Engineer: The target is a pentapeptide repeat-containing protein from Candidatus Uhrbacteria, possibly just one domain of it: MAGGSVHLRSFSDCRFVRCIFSGCDLTGSTFSDCTFEQCDLSGVKLVDCGLRQVRFVRSKLLGVDFTRCTINFFALSFDDCLVESCNFSGLPMKGTKFLDSIVRECVFGRTNLSKSSFERTDLSDSVFHDANLSEADFSRAKNYAICPTTNKVAKAKFSLPEAVSLLRGLDIELE

The starting binder is a nanobody, numbered sequentially rather than by an antibody scheme: EVQLVESGGGVVQPGGSLRLSCVASRITVSTYFMAWYRQTPGNQRDWLATIFLSDSTDYADSVKGRFTVSRDNAKNTVYLQMNSLRPEDTALYYCRDEFSEYWGQGTLVTVSS

Here is the predicted structure of the unmutated complex.
Amino acid sequence: MAGGSVHLRSFSDCRFVRCIFSGCDLTGSTFSDCTFEQCDLSGVKLVDCGLRQVRFVRSKLLGVDFTRCTINFFALSFDDCLVESCNFSGLPMKGTKFLDSIVRECVFGRTNLSKSSFERTDLSDSVFHDANLSEADFSRAKNYAICPTTNKVAKAKFSLPEAVSLLRGLDIELE
Amino acid sequence: EVQLVESGGGVVQPGGSLRLSCVASRITVSTYFMAWYRQTPGNQRDWLATIFLSDSTDYADSVKGRFTVSRDNAKNTVYLQMNSLRPEDTALYYCRDEFSEYWGQGTLVTVSS
């Protein structure tokens, strides 16, 4: 029973509960309208993988490179997840939700995150570079470092006092 | 190296209550999925409860309504409040990070008349 069952497979309307996928190679597989609940997906390989309306709930994702996913209908969300050292660069992530989560040491380079949400999410050491954050919701998010001159932040929501951190990119001193 | 030290076990009569503590070092309990398990001799460790990053919780059916998991971030400690204890709750109780391979020594709970 070889690992061929994880390659070039299509999963639709599946709910994976308490599954350990750590280190699995999911190359060429497609997940449509799927939920991963209380799963460990750390280190999964997503080359040519389709993630189409995929929800991660109460799950751990450490060291996952999403940049090799196929982009048609790419859509995912995270609720109450640990997302660490993941790469989301260059992805079409409009409206994506990262809620009540820890999203640390992640990279969002040239990522379209317009109308996304990071409500109540800890963004320690995550990098936003040339990202579209227009109309994104950072209500009660913390530990973000977002330079407003190199990212699009028009109409994005921020909560005080954490929003003061937006000034760090202006090379000013605050008392 | 992660260390999790369980305490608070003891002998209690049926119907009684105990609160177990799990003090962590080298990890911050608020950034991990912290869980309680128990084990009787000759058996696998059984999952009991998990507290998630949002402070939401989930429980095994055998303890739902009787056990409550919580944490105190200032003390870097996770608790298991056990009420309405039964003889079948007699076991060695462990805490751990849900996705870790680490196990501590546990704390013994004995429910007997």

Where is the site?

Analyst: It spans target strand residues including S59, K60, D79, L82, I102 and R104, and loop residues including R18, Q38, R58, D80 and D100. All structures, and all gains, losses or ties in binding, are computed rather than measured.

Engineer: In the binder's CDR2, S56 hydrogen-bonds to target R58 and D80. Does S56Q make it bind better?

Analyst: No, predicted binding stays about the same. Glutamine keeps the bond to R58 but not to D80, suggesting the latter is dispensable. The starting sequence remains the working design.

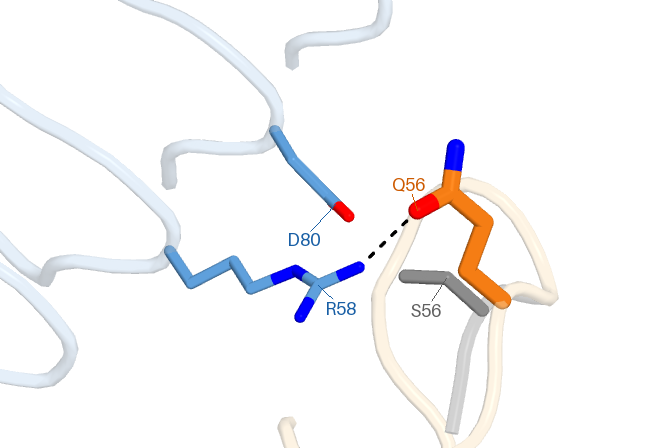
S56Q beside target R58 and D80, with the old side chain gray, the new one orange and target residues blue. These views use one predicted model apiece and draw its polar contacts as dashes; only those that persist from model to model count as bonds in the text.

Engineer: F33 in CDR1 rests against target R58 and S59, and F52 in CDR2 against target Q38 and R58. Does binding survive F33H+F52Q intact?

Analyst: No, it is predicted to weaken sharply. The candidate has no reliable bound arrangement from which to read contacts. Both rings lie along target R58, and more polar replacements may cover it poorly.

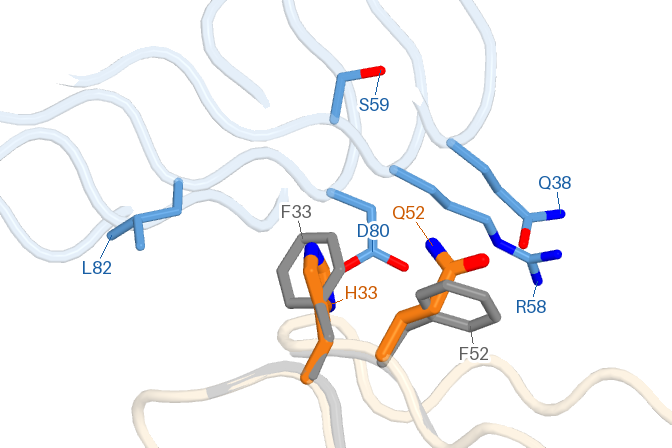
F33H+F52Q overlaid on the earlier design's pose, with target Q38, R58 and S59.

Engineer: Can I order F33S+F52G, replacing those same rings around target R58, without worrying about losing binding?

Analyst: No, expect a steep drop. No dependable complex emerges. Serine and glycine remove nearly all the bulk, probably leaving a gap at the interface.

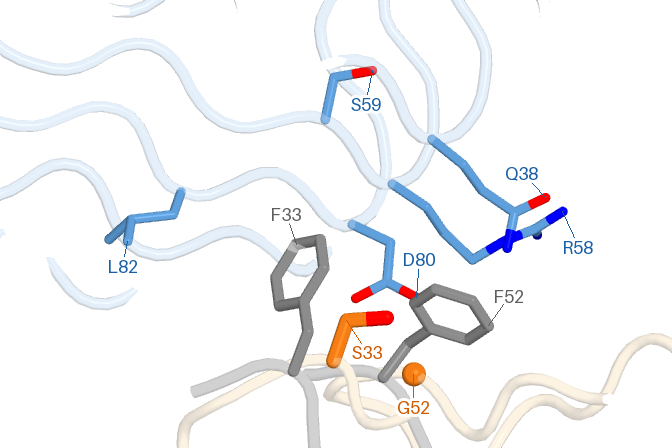
F33S+F52G near target Q38, R58 and S59.

Engineer: E98 in CDR3 has no lasting contact with the target. Does E98R improve binding?

Analyst: Yes, predicted binding goes up, and E98R enters the working design. The contacts don't explain it: the new arginine sits near target R18, where like charges would ordinarily repel.

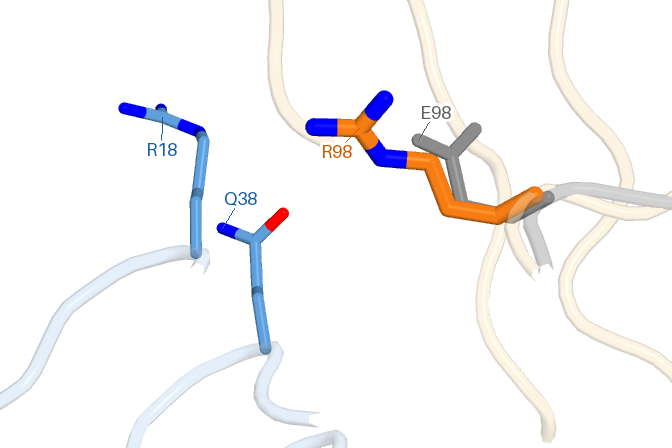
E98R near target R18 and Q38.

Engineer: S54 in CDR2 touches target D80, making both backbone and side-chain hydrogen bonds, while S100 in CDR3 has no consistent partner. Does binding survive S54K+S100G?

Analyst: Yes, and it is predicted to improve, so both substitutions are carried forward. K54 forms salt bridges with target D79 and D100 and lies against D80, while G100 stays unengaged. Binder F33 gains target L82, and binder L53 trades target C81 for S101. A positive charge in this acidic patch is the likely benefit, though the glycine could contribute.

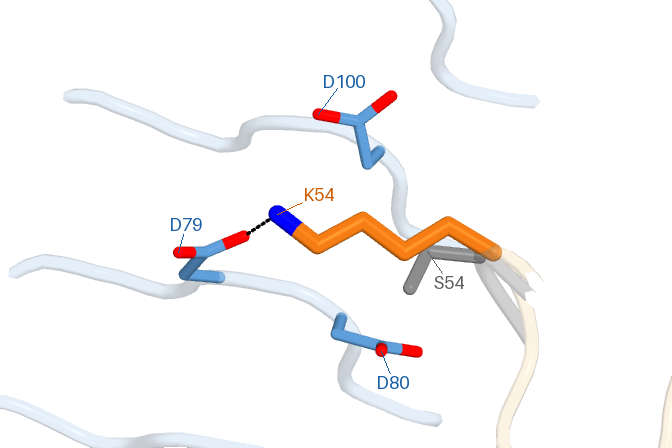
S54K with target D79, D80 and D100.

Engineer: Can I safely order F52W+K54S? It changes the ring on target Q38 and R58, and the lysine bridging target D79 and D100.

Analyst: No, computed binding falls far below the working design's. W52 touches the same residues and S54 bonds to target D80 again, but the lysine's salt bridges vanish, and binder D58 switches its bridge from target R18 to R58. Lost charge pairing and a bulkier ring may both hurt.

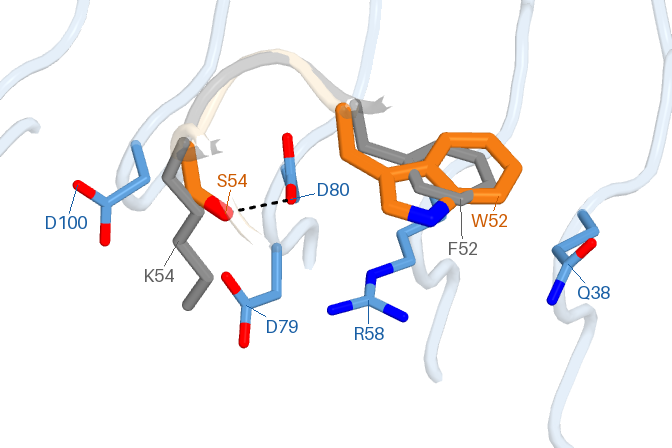
F52W+K54S with target Q38, R58, D79, D80 and D100.

Engineer: Binder F33 now contacts target R58, S59, C81 and L82, and F52 still meets target Q38 and R58. Does F33K+F52L bind better?

Analyst: No, it is predicted to bind far worse, with no trustworthy placement on the target. Lysine may be repelled by target R58, and leucine lacks a flat aromatic face, but their effects can't be separated.

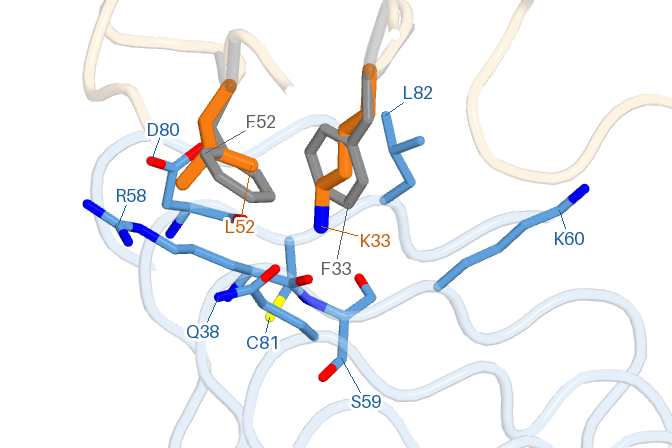
F33K+F52L superimposed on the earlier design's pose, with target Q38, R58, S59, C81 and L82.

Engineer: Does binding come through F52H+R98Q intact? Binder F52 leans on target Q38 and R58, and binder R98 sits near target R18.

Analyst: No, modelled binding weakens greatly. H52 keeps the same neighbours and Q98 hydrogen-bonds to target Q38. Despite some new contacts elsewhere, binder L53 loses packing against target D80 and S101, and K54 loses its bridge to target D79. That suggests CDR2 sits less well.

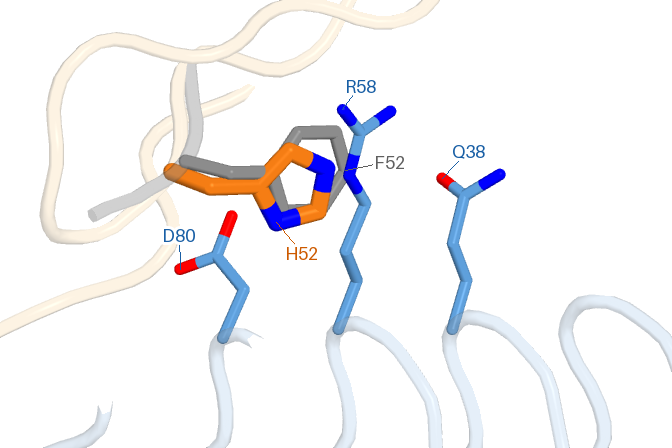
F52H beside target Q38, R58 and D80.

Engineer: Y32 in CDR1 hydrogen-bonds to target R104, and F99 in CDR3 nestles against target I20, C39, D40 and K60. Can I order Y32F+F99I without losing binding?

Analyst: No, a large loss is expected, and the bound geometry is uncertain. Phenylalanine lacks the bonding hydroxyl, and branched isoleucine may not span the surface that F99 covers.

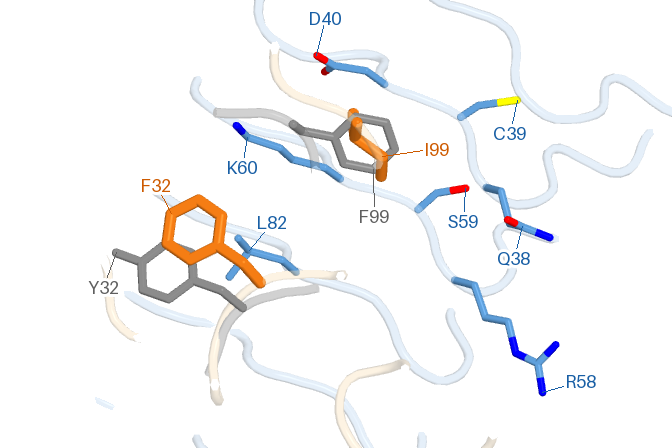
Y32F+F99I with target C39, D40, K60 and L82.

Engineer: Does F33Y+F99N help? Those binder rings cover the target patches around R58 and L82, and around I20 and K60, respectively.

Analyst: No, predicted binding is much worse, and the candidate finds no convincing fit. Asparagine gives up a broad nonpolar surface, while tyrosine adds a hydroxyl that may be awkward to bury. Either could be responsible.

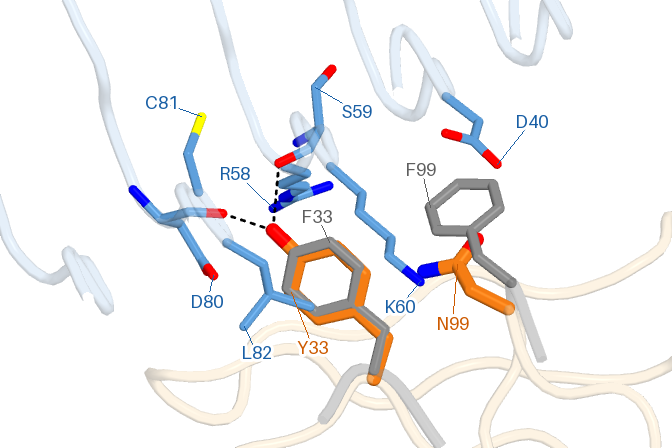
F33Y+F99N with target D40, R58, S59, K60 and L82.

Engineer: In CDR2, T57 only grazes target R58, while F52 presses on it and on Q38. Does binding survive F52R+T57Q?

Analyst: No, it weakens severely in the prediction, leaving the new contacts unresolved. Placing an arginine beside target R58 plausibly causes repulsion, though T57Q can't be cleared.

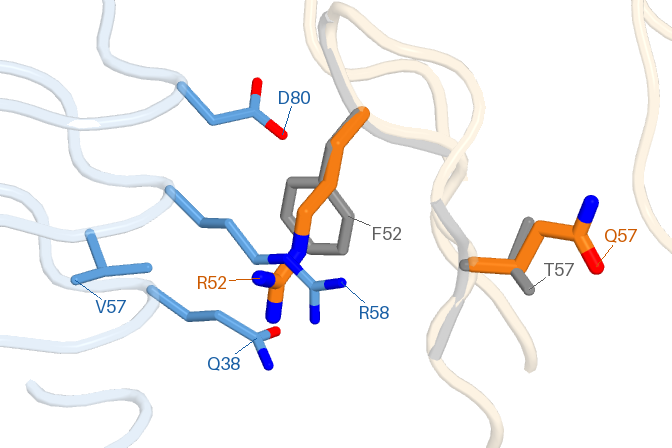
F52R+T57Q laid over the earlier design's pose, with target Q38, V57, R58 and D80.

Engineer: Can I order F52M+F99L without worry? It replaces the binder rings on target Q38 and R58 and on the target patch around I20 and K60.

Analyst: No, binding is expected to drop heavily, and no well-defined complex appears. Both replacements are hydrophobic, so ring shape probably matters at one or both positions.

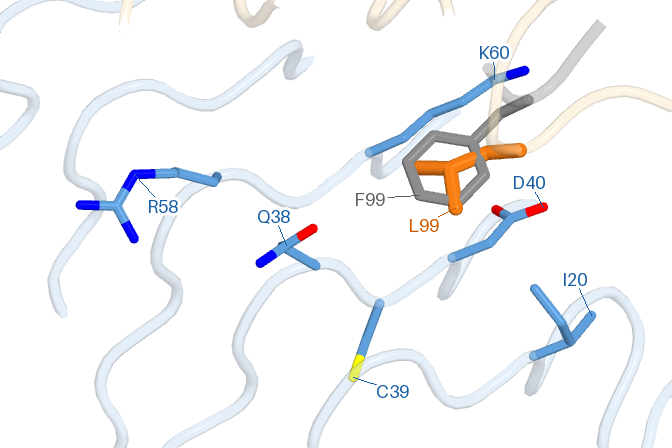
F99L near target I20, C39, D40 and K60.

Engineer: Binder Y32 hydrogen-bonds to target R104, and binder S56 to target R58. Does Y32F+S56T bind better?

Analyst: No, computed binding is roughly unchanged, so the working design stays. T56 keeps its bond, F32 just brushes target L82, and K54 loses its bridge to target D100. The tyrosine hydroxyl seems expendable, making F99I the likelier cause of the Y32F+F99I loss.

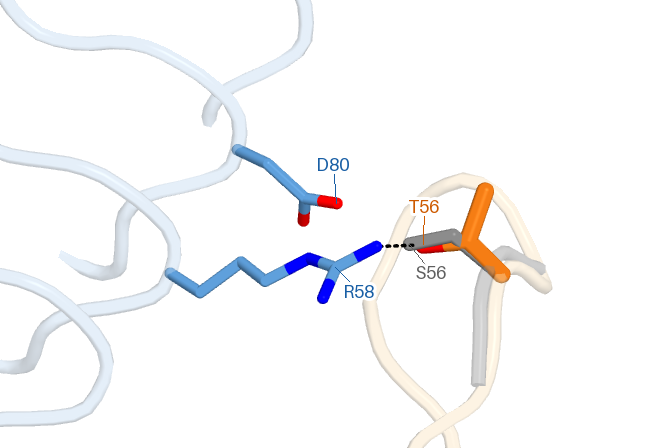
S56T beside target R58 and D80.

Engineer: T31 in CDR1 touches target I102, and F52 lies on target Q38 and R58. Does binding stay intact with T31D+F52Y?

Analyst: No, it is predicted to weaken greatly. Both keep their packing, D31 adds a salt bridge to target R104, and Y52 adds a hydrogen bond to target Q38. K54 loses its bridge to target D100, but the previous candidate tolerates that, so the contacts don't explain this drop.

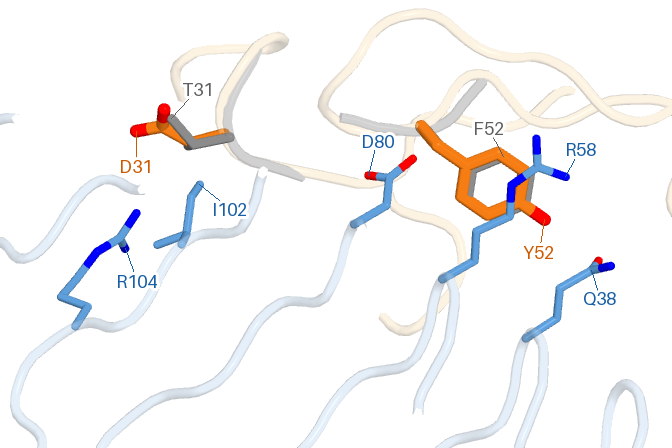
T31D+F52Y with target Q38, R58, I102 and R104.

Engineer: Can I order T31Q+Y59D without risking binding? T31 rests on target I102, and Y59 in CDR2 has no persistent target contact.

Analyst: Yes, binding is expected to improve, and both join the working design. Q31 keeps I102 and hydrogen-bonds to target R104, while binder D59 remains without a steady partner. Glutamine's longer reach is a plausible reason, although neither substitution is tested alone.

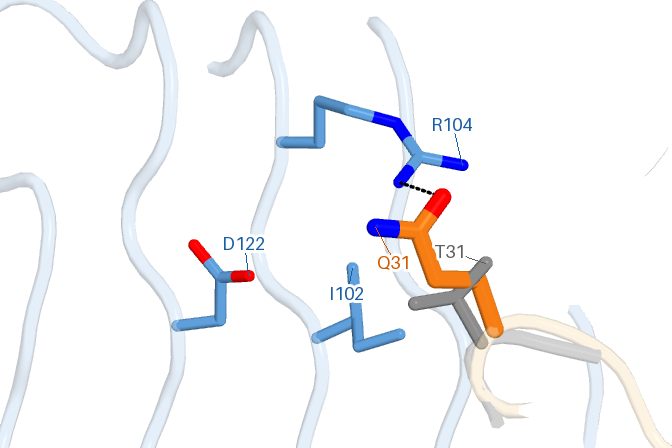
T31Q with target I102, R104 and D122.

Engineer: Does F52W+F99N strengthen binding? F52 contacts target Q38 and R58, and F99 covers target I20, C39, D40 and K60.

Analyst: No, modelled binding is far worse. W52 retains its partners, but N99 reaches only K60. Binder R98 gains a bond to the backbone of target Q38, apparently too little compensation. Lost CDR3 packing probably hurts, and tryptophan may too, since both candidates carrying it fare badly.

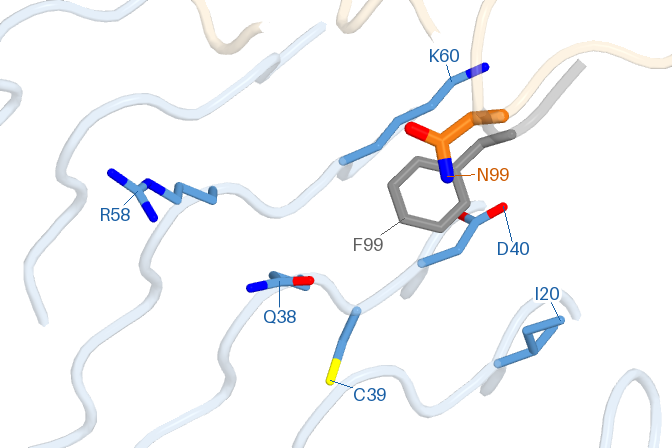
F99N with target I20, C39, D40 and K60.

Engineer: L53 in CDR2 makes a backbone hydrogen bond with target D80 and fits against D80, L82, S101 and I102. Does binding survive L53R?

Analyst: No, predicted binding weakens sharply. R53 forms a salt bridge with target D80 and bonds to the backbone of target D100, but of the old packing only I102 remains. Binder F33 also loses target C81. The new polar contacts apparently can't replace leucine's snug nonpolar fit.

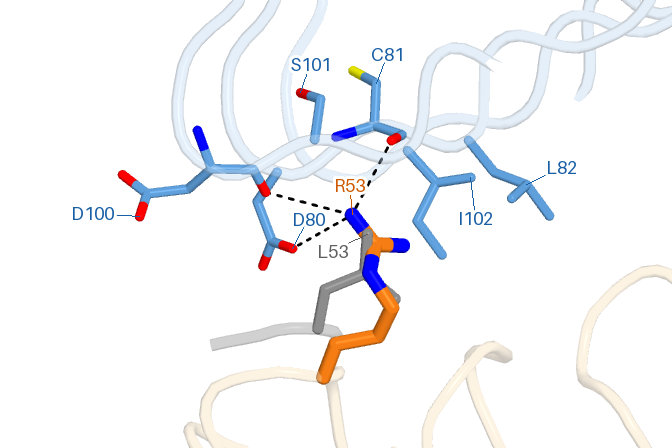
L53R among target D80, L82, D100, S101 and I102.

Engineer: Which design is best overall?

Analyst: The one carrying T31Q+S54K+Y59D+E98R+S100G, predicted to bind far better than the start, with a confidently modelled interface: EVQLVESGGGVVQPGGSLRLSCVASRITVSQYFMAWYRQTPGNQRDWLATIFLKDSTDDADSVKGRFTVSRDNAKNTVYLQMNSLRPEDTALYYCRDRFGEYWGQGTLVTVSS

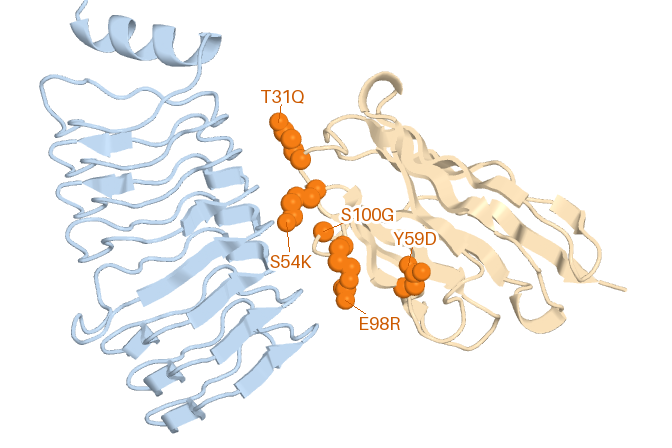
The final complex, with the target pale blue, the binder pale orange and side chains that differ from the start as orange spheres.

Engineer: What does this target want from a binder?

Analyst: The predictions favor a nonpolar core: binder F33 and F52 around target R58, F99 over target I20 and K60, and L53 against target L82 and I102. Only L53 is isolated by a single substitution, but every candidate altering one of those phenylalanines fares far worse.

Around that core, they favor a positive side chain at binder position 54 facing target D79 and D100, and glutamine at 31 reaching target R104, though each arrives with a second substitution. Arginine at binder position 98 helps for unclear reasons. Binder D58 and framework W47 also meet target R18, but neither is varied, and binder positions 32 and 56 tolerate the modest changes tried.

The predictions argue against shrinking, enlarging or charging the core residues, or making them more polar, even when that adds a hydrogen bond or salt bridge.